The target is a T9SS type A sorting domain-containing protein from a Bacteroidota bacterium, and the binder is an antibody Fv. The structures here, and the changes in binding, are computed by a model that scores predicted interfaces; nothing is measured. Residues are numbered sequentially along each chain: H: marks the binder's heavy chain, L: its light chain, and target residues carry no prefix.

Target sequence: MVKIYPNPTHQNLTIEGDNLKTIRITDLLGREVFRKELQPKMSRQQIELPVLHSGVYLYTIHTINDTKSGKLLIE

Starting binder: VH: EVQLVESGGGLVQPGRSLTLSCGASGFTFGRNAMHWVRQAPGKGLEWVSGIDIGDSGTGYADSVKGRFIISRDNAKNSLYLHMRSLTAEDTALYYCAKERYEDDDRRFALAYWGQGTLVTVSS VL: QSVLTQPPSVSAAPGQKVAISCSGSTSILGRNEVSWYQQFPGTAPKLLLYDDSERPSGIPDRFSGSKSGTSATLGITGLQTGDEAVYFCSTFDTSALKYLFGGGTKLTVL

Predicted structure:
């Protein structure tokens, strides 16, 4: 199970899950606005996003076995 | 308790317009993505349109693009579907649906549905 | 034509198990998670599974889901006559920003 929070967020994001490999965030036009390699041995990781315009974004988190996606709201 | 109640359906002639409404309660309406899904008699489900909290967060099925406009009024906890240039292929039961949002987790699933409102387009 | 393909019907006896398939392209099911909906005649669909295999509160564990490559499967064990319904798979196409539904599978419990 993968979780991200807080959602909504301004810049700070915590990712919880097993075997986390990457996170990718795109805007609604499909443009990548953020990508980061994660540390698979850490089940809880904090990241800082760039300053993004307020709105809805899509995230994709890759683990060793899975891909998980959802909406991320920037305020 | 989440509740969604659709209204505004009815019998309408081809080429005419109709506005559907969905009244919502039991959740923070303005912070949730909302959708319209339709089902023609005896047929499957077809996603029609969706709206999120951002001003760029609307989408439409190809079959309705340019003819239908989704909108919301967060002060009234209401979702709308403005349908123009109706054809017989738009005859369906129209459901209002709320996207899943629990424990700060937003996943692509339609967790709550209303009972639907019937639109019949016939001469 | 549905982008997600389901068999039109399946049947099995009470107490048995059944699997309902949902097929799509690599760009759709290989990339995006699947949800499943149950619909009884005359009622609204009900979310049965999301995120490929997660059960909402109140869904018994005899309903299960899996996804491999371009195919997703809804499994139902211990079939009951009350499970007779139409089952839809669904996904959100993140590249087109649209929900997609399969054509539905009618389950008959005989």
């Amino acid at each position: 199970m993968v979780k991200i929070y807080p959602n909504p967020t301004h810049q700070n994001l915590t990712i919880e899950g097993d075997n986390l490999k990457t996170i990718r965030i795109t805007d609604l036009l499909g443009r990548e606005v953020f990508r980061k390699e994660l540390q698979p041995k850490m089940s809880r990781q904090q990241i800082e996003l760039p300053v993004l315009h307020s709105g809805v974004y899509l995230y994709t988190i890759h683990t060793i076995n899975d891909t998980k996606s959802g909406k991320l709201l920037i305020e | 308790e989440v509740q969604l109640v659709e209204s505004g359906g009815g019998l309408v002639q081809p080429g005419r317009s109709l506005t559907l409404s969905c009244g919502a309660s039991g959740f923070t309406f303005g912070r949730n993505a909302m959708h319209w899904v339709r089902q023609a008699p005896g047929k499957g489900l077809e996603w029609v349109s969706g709206i999120d909290i951002g001003d760029s967060g609307t989408g439409y099925a190809d079959s309705v693009k340019g003819r239908f406009i989704i909108s919301r009024d967060n002060a009234k906890n209401s979702l709308y579907l403005h349908m123009r240039s109706l054809t017989a292929e738009d005859t369906a039961l129209y459901y209002c649906a709320k996207e899943r949002y629990e424990d700060d987790d937003r996943r692509f699933a339609l967790a709550y549905w209303g009972q639907g409102t019937l639109v019949t387009v016939s001469s | 034509q549905s982008v997600l393909t389901q068999p039109p019907s399946v049947s099995a006896a009470p107490g048995q198990k059944v699997a309902i398939s949902c097929s799509g392209s690599t760009s759709i099911l290989g990339r995006n998670e699947v949800s499943w909906y149950q619909q009884f005649p005359g009622t609204a669909p009900k979310l049965l599974l999301y995120d490929d295999s997660e059960r909402p509160s109140g869904i018994p564990d005899r309903f299960s889901g899996s996804k491999s490559g371009t195919s997703a499967t809804l499994g139902i064990t211990g079939l009951q006559t009350g499970d007779e319904a139409v089952y839809f798979c669904s996904t959100f196409d993140t590249s087109a920003l649209k929900y997609l539904f399969g054509g539905g599978t009618k389950l008959t419990v005989l």

### Trial 1: H:53, H:101 and L:97

With H:I53→L, H:Y101→R and L:L97→A in place, the binder is predicted to underperform the starting design, which stays the incumbent. In the incumbent, H:I53 (CDR-H2) packs against L73, the H:Y101 side chain (CDR-H3) hydrogen-bonds to the backbone of N7, and L:L97 (CDR-L3) covers L28. The mutant's pose is too uncertain to read new contacts. Alanine probably covers less of L28 than leucine does, but the three mutations cannot be separated.

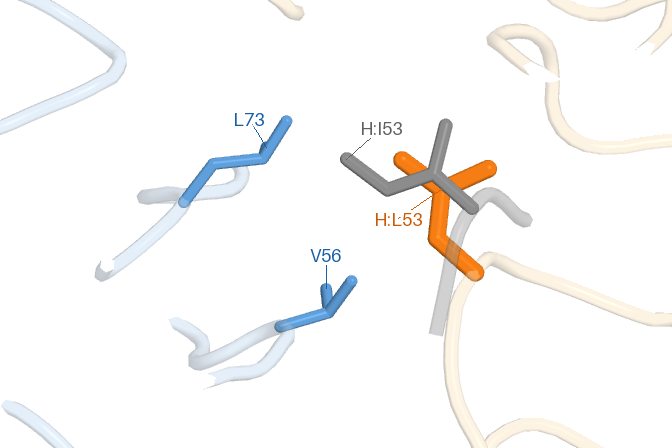
H:I53→L near V56 and L73, with the old side chain in gray, the new one in orange and the target's residues in blue. In every panel, a dashed line is a polar contact in that particular model; some don't hold up in repeat predictions, and the text doesn't count them.

### Trial 2: H:53 and H:101

When you put H:I53→P and H:Y101→R into the starting design, predicted affinity for the target falls sharply, and the mutant is dropped. The same two contacts are at stake: H:I53 on L73, and H:Y101 with the backbone of N7. No reliable pose shows what replaces them. Proline's rigid ring may disturb the CDR-H2 loop as well as changing the hydrophobic surface, though H:Y101→R could contribute.

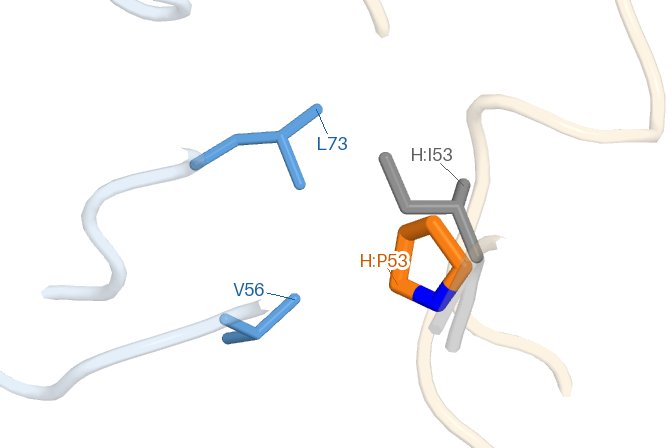
H:I53→P, with target residues V56 and L73.

### Trial 3: H:52 and H:105

Put simply, H:D52→F with H:D105→F is predicted to make this binder stick to the target much less tightly, so the starting design remains the incumbent. H:D52 (CDR-H2) forms a salt bridge with K71 and packs on V56 and K71; H:D105 (CDR-H3) has no steady contact. The mutant's own contacts are unclear. The likely cost is the lost negative charge at H:52, since phenylalanine cannot pair with lysine's positive charge in that way.

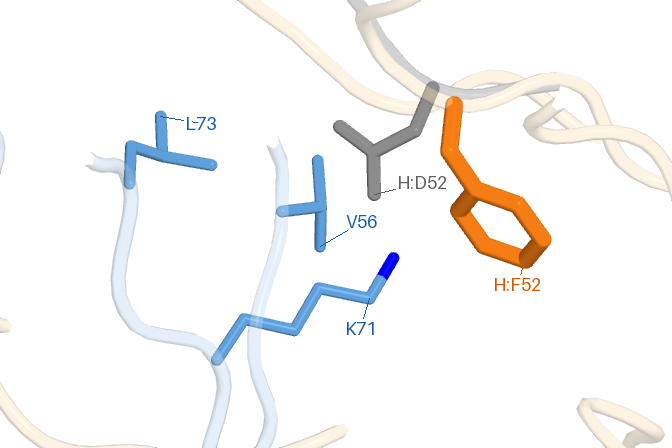
H:D52→F laid onto the earlier design's pose, near V56, K71 and L73.

### Trial 4: H:106 and H:108

With H:R106→Y and H:F108→V in place, the binder is predicted to outbind the starting design by a wide margin, and it becomes the incumbent. Both residues sit in CDR-H3. H:R106 packed on N7 and L73; H:Y106 packs on N7, K71 and L73, its side chain hydrogen-bonds to K71, and its backbone pairs with that of N7. H:V108 keeps only K71 of the contacts H:F108 made with L58, S69, G70 and K71.

The pose also shifts. H:Y101 now packs on P8, and L:R31 (CDR-L1) packs on T67 and hydrogen-bonds to T60, while the side-chain hydrogen bonds from H:R107 to the backbone of V2 and from L:E33 to S69 disappear. Tyrosine plausibly suits this spot because it is aromatic and polar, without arginine's positive charge beside K71. The gain still belongs to the pair.

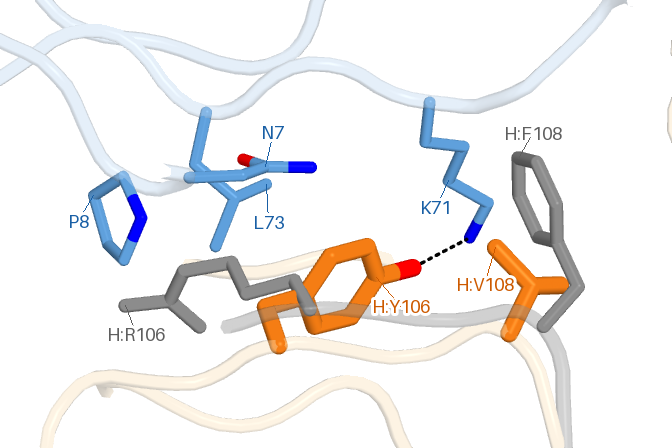
H:R106→Y and H:F108→V, with the old binder laid onto the new pose, near N7, P8, K71 and L73.

### Trial 5: H:31, H:99 and H:106

When you put H:R31→G, H:E99→L and H:Y106→V into the incumbent, predicted affinity for the target falls steeply, and none of the three is kept. H:R31 (CDR-H1) forms a salt bridge with E75, and H:E99 (CDR-H3) forms one with K71. H:Y106 supplies the packing and hydrogen bonds just described. The mutant's pose is not dependable, but removing two charged partners and an aromatic ring at once offers a reasonable explanation.

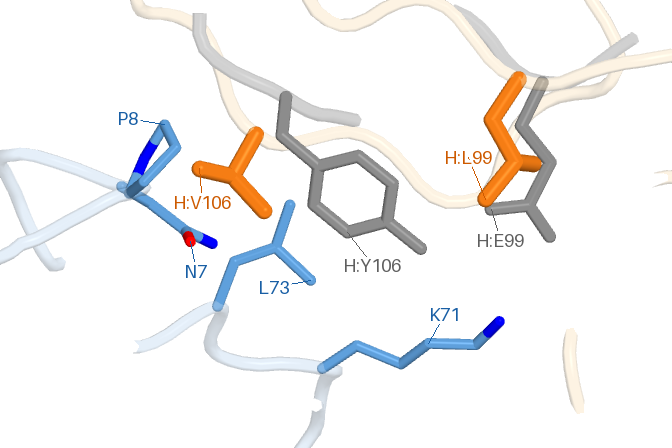
H:Y106→V and H:E99→L laid onto the earlier design's pose, near N7, P8, K71 and L73.

### Trial 6: H:106, L:31 and L:92

Put simply, H:Y106→W, L:R31→W and L:F92→D together are predicted to make this binder stick to the target far less tightly, and the incumbent stands. L:R31 packs on T67 and S69, hydrogen-bonds to T60 and S69 through its side chain, and pairs backbone to backbone with S69. L:F92 (CDR-L3) packs on K71. The new contacts cannot be read with confidence. Tryptophan is aromatic like tyrosine but bulkier, so it may fit poorly at H:106; the other two mutations are equally open to blame.

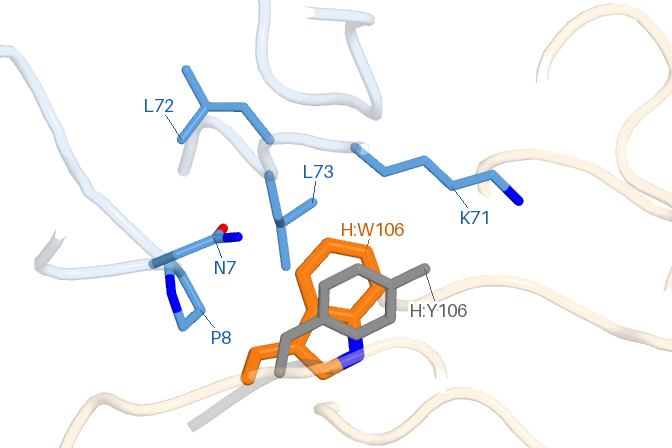
H:Y106→W, with target residues N7, P8, K71, L72 and L73.

### Trial 7: L:32 and L:92

With L:N32→L and L:F92→W in place, the binder is predicted to underperform the incumbent badly, and it is set aside. L:N32 (CDR-L1) only grazes S69, whereas L:L32 packs on S69 and G70. L:W92 still packs on K71, as L:F92 did. The one listed loss is the hydrogen bond from L:R31 to T60. That seems too little to account for so large a drop, so the contacts leave this result mostly unexplained.

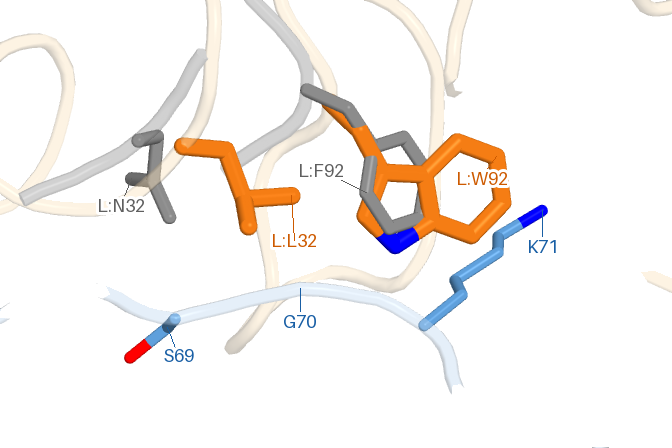
L:N32→L and L:F92→W, with target residues S69, G70 and K71.

### Trial 8: H:52, H:106 and L:31

When you put H:D52→S, H:Y106→A and L:R31→K into the binder, predicted affinity for the target falls heavily, and the incumbent is unchanged. H:D52 still bridges to K71 and packs on V56 here, H:Y106 rests on N7, K71 and L73, and L:R31 holds T60, T67 and S69. The mutant gives no trustworthy pose. Serine lacks aspartate's charge and alanine lacks tyrosine's ring, so lost pairing and lost packing are both plausible causes.

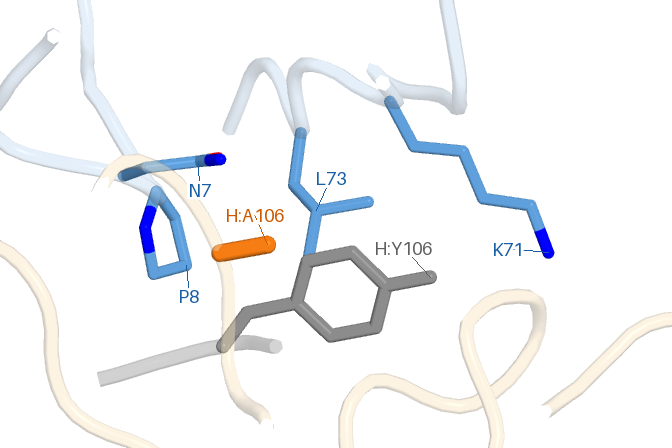
H:Y106→A, with target residues N7, P8, K71 and L73.

### Trial 9: H:106, L:52 and L:97

Put simply, H:Y106→F, L:D52→S and L:L97→M are predicted to make this binder stick to the target about as before, so the incumbent is retained. H:F106 keeps the packing on N7, K71 and L73 and the backbone pairing with N7, losing only the side-chain hydrogen bond to K71. L:M97 packs on L28 and L58 just as L:L97 does, L:52 (CDR-L2) has no steady contact either way, and L:T94 gains packing on L58. The aromatic ring at H:106 may matter more than its hydroxyl, unless another change offsets the loss.

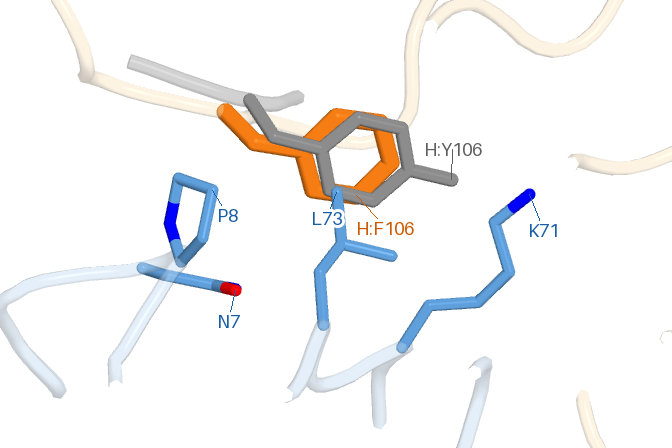
H:Y106→F, with target residues N7, P8, K71 and L73.

### Trial 10: H:56, H:104 and L:33

With H:S56→T, H:D104→N and L:E33→F in place, the binder is predicted to roughly match the incumbent, which is kept. H:S56 (CDR-H2) and H:D104 (CDR-H3) have only marginal contacts, and neither mutation adds a firm one. L:F33 packs on K68, as L:E33 did. Elsewhere, K68 trades its salt bridge with L:D51 for one with L:D52, H:Y101 gains L73, H:Y106 gains a backbone hydrogen bond to N7, and L:L97 loses L28. These gains and losses may simply balance.

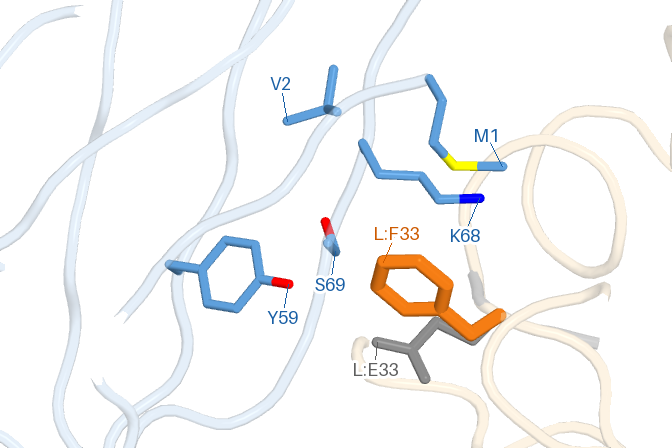
L:E33→F, with target residues M1, V2, Y59, K68 and S69.

### Trial 11: L:30 and L:97

When you put L:G30→Q and L:L97→D into the binder, predicted affinity for the target drops a long way, and both mutations are discarded. L:Q30 (CDR-L1) gains a hydrogen bond to D66, where L:G30 merely brushed T67. L:D97 loses the packing on L28 and L58 and finds no steady replacement. A charged side chain is a poor match for two leucines, which probably outweighs the new hydrogen bond.

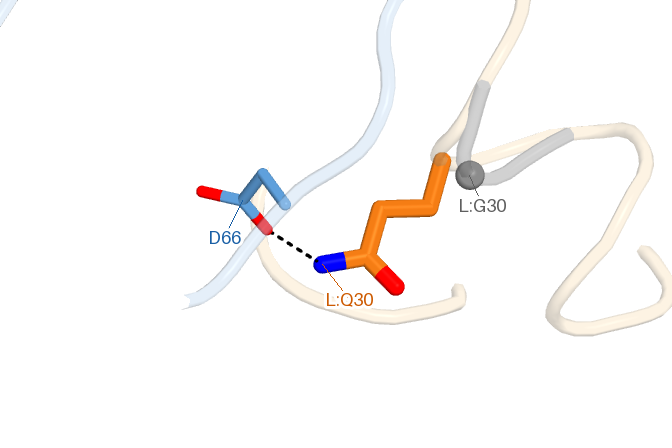
L:G30→Q, with target residue D66.

### Trial 12: H:101, L:29 and L:33

Put simply, H:Y101→R, L:L29→I and L:E33→Q are predicted to make this binder stick to the target more tightly, and this mutant becomes the incumbent. H:Y101 packed on P8; H:R101 packs on L73 and forms a salt bridge with E75. L:Q33 still packs on K68, and its side chain now hydrogen-bonds to the backbone of S69. L:29 (CDR-L1) has no steady contact before or after.

H:D105 also gains backbone pairing with N7. In exchange, H:D52 loses V56, H:Y106 its hydrogen bond to K71, and L:D51 its salt bridge with K68. Arginine's positive charge plausibly suits E75, but the credit is shared: H:Y101→R was also present in two earlier losing mutants, alongside changes at H:53.

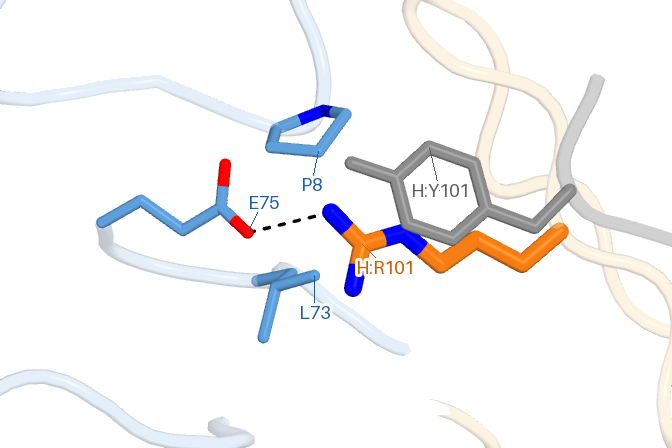
H:Y101→R, with target residues P8, L73 and E75.

### Trial 13: L:33 and L:92

With L:Q33→E and L:F92→L in place, the binder is predicted to underperform the incumbent, which stays. L:E33 gives up the hydrogen bond to the backbone of S69 and the packing on K68, keeping only marginal contacts with Y59, K68 and G70. L:L92 still packs on K71, and L:D51 regains its salt bridge with K68. The lost contacts at L:33 are a likely cost, though leucine's lack of an aromatic ring may also count.

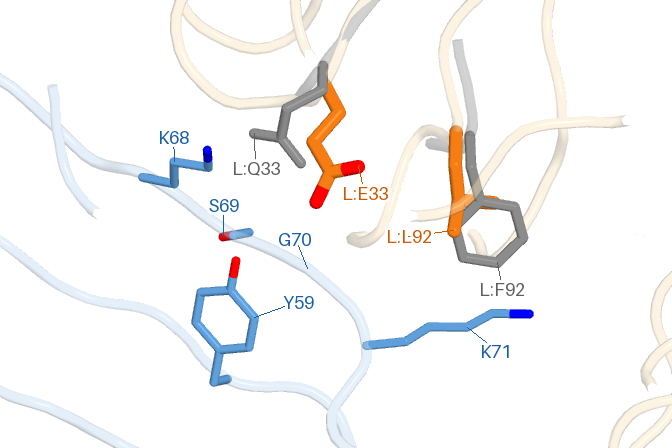
L:Q33→E and L:F92→L, with target residues Y59, K68, S69, G70 and K71.

### Trial 14: H:105, H:106 and L:32

When you put H:D105→E, H:Y106→H and L:N32→F into the binder, predicted affinity for the target falls far, and the incumbent holds its place. The pose shifts. H:H106 packs only on K71, H:E105 packs on K3, and neither keeps its backbone pairing with N7, although H:D104 takes up such a pairing. L:F32 gains S69 and G70, but H:R101 loses both L73 and its salt bridge with E75. The lost charge pair and reduced packing fit the decline without identifying which mutation starts it.

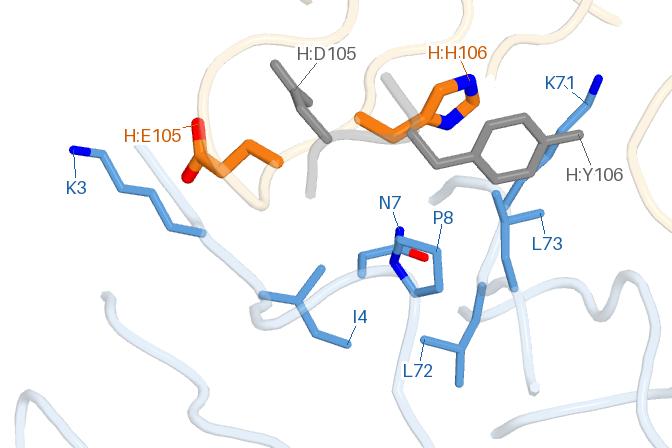
H:Y106→H and H:D105→E, with target residues K3, I4, N7, P8, K71, L72 and L73.

### Trial 15: H:52, H:103 and L:92

Put simply, H:D52→R, H:D103→Q and L:F92→W are predicted to make this binder stick to the target much less tightly, and all three are dropped. H:D52 bridges to K71 and now packs on L28; H:D103 (CDR-H3) barely reaches P8; L:F92 packs on K71. The mutant's pose is unclear. Arginine at H:52 would put like charge near K71, a probable source of repulsion.

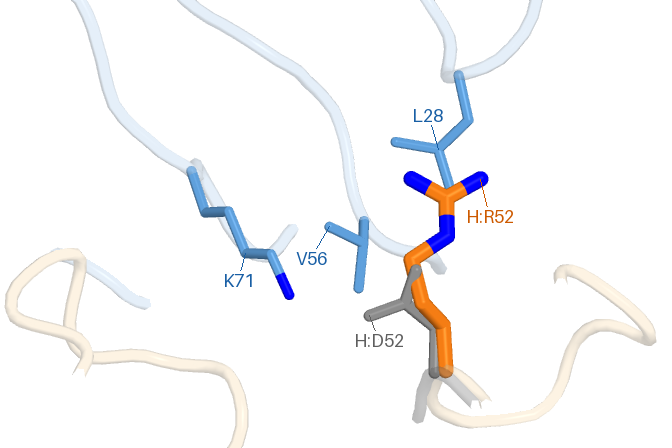
H:D52→R laid onto the earlier design's pose, near L28, V56 and K71.

### Trial 16: L:31 and L:94

With L:R31→K and L:T94→G in place, the binder is predicted to fall well short of the incumbent, so neither is adopted. L:K31 keeps its packing on T67 and S69 and its backbone pairing with S69, but not the side-chain hydrogen bonds to T60 and S69. L:G94 (CDR-L3) loses packing on S69 and G70, and nearby L:L97 lets go of L28 and L58. Glycine has no side chain to pack with, which may explain part of the loss; H:Y106 regaining its hydrogen bond to K71 does not make up for it.

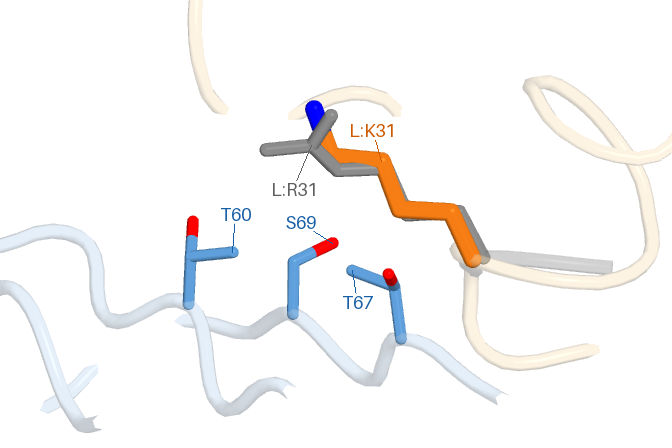
L:R31→K, with target residues T60, T67 and S69.

### Trial 17: H:31 and L:51

When you put H:R31→D and L:D51→F into the binder, predicted affinity for the target falls drastically, and the incumbent remains. H:D31 loses the salt bridge with E75, while L:F51 (CDR-L2) swaps a marginal contact with K68 for packing on M1. H:R101 also loses L73, and L:R31 loses T60 and T67. Placing aspartate near E75 likely adds repulsion where there was attraction.

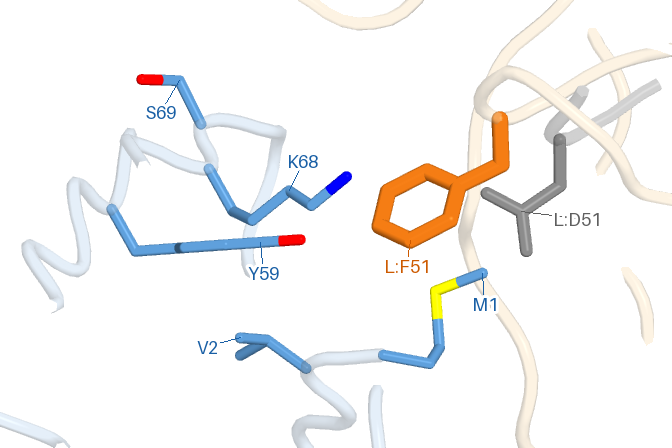
L:D51→F, with target residues M1, V2, Y59, K68 and S69.

### Trial 18: L:92 and L:97

Put simply, L:F92→S and L:L97→D are predicted to make this binder stick to the target far less tightly, and the incumbent is left as it was. L:F92 packs on K71 and L:L97 on L28 and L58. No firm pose shows the new contacts. Both replacements are smaller and more polar, so lost hydrophobic packing is the natural inference.

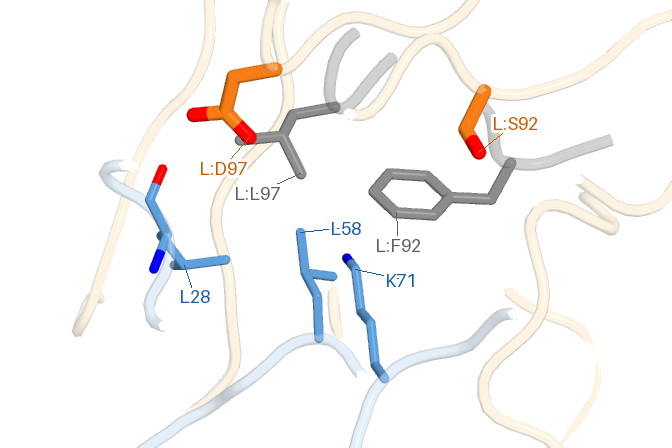
L:L97→D and L:F92→S, with target residues L28, L58 and K71.

### The best design

The best design overall is the mutant from trial 12, predicted to bind far better than the starting design. It carries H:Y101→R, H:R106→Y, H:F108→V, L:L29→I and L:E33→Q.

Final binder: VH: EVQLVESGGGLVQPGRSLTLSCGASGFTFGRNAMHWVRQAPGKGLEWVSGIDIGDSGTGYADSVKGRFIISRDNAKNSLYLHMRSLTAEDTALYYCAKERREDDDYRVALAYWGQGTLVTVSS VL: QSVLTQPPSVSAAPGQKVAISCSGSTSIIGRNQVSWYQQFPGTAPKLLLYDDSERPSGIPDRFSGSKSGTSATLGITGLQTGDEAVYFCSTFDTSALKYLFGGGTKLTVL

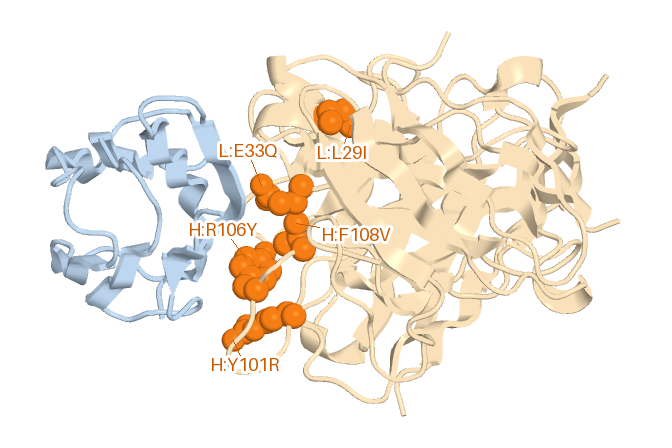
The whole final complex, with the target in pale blue, the binder in pale orange and the side chains that differ from the start as orange spheres.

### What this target wants from a binder

Every mutant here changes at least two residues, so these lessons are what the predictions favor, not isolated effects.

The target offers charges to pair. K71 favors acids at H:52 and H:99, and every mutant that removes either one does much worse. E75 favors arginine at H:31, and probably at H:101 too.

At H:106, beside N7, K71 and L73, the predictions favor tyrosine, with phenylalanine about as good. Tryptophan, histidine, valine and alanine appear only in losing combinations.

L28 and L58 want an uncharged, hydrophobic side chain at L:97: leucine or methionine. Avoid aspartate, and probably alanine. Isoleucine at H:53, facing L73, is also best left alone.

Around T60, T67 and S69, arginine at L:31 looks better than lysine or tryptophan. L:33 is more tolerant: glutamine belongs to the best design, and phenylalanine roughly matched glutamate. Keep phenylalanine at L:92 over K71, and treat L:32 cautiously: larger hydrophobic residues there gain contacts, yet appear only in mutants predicted to do much worse.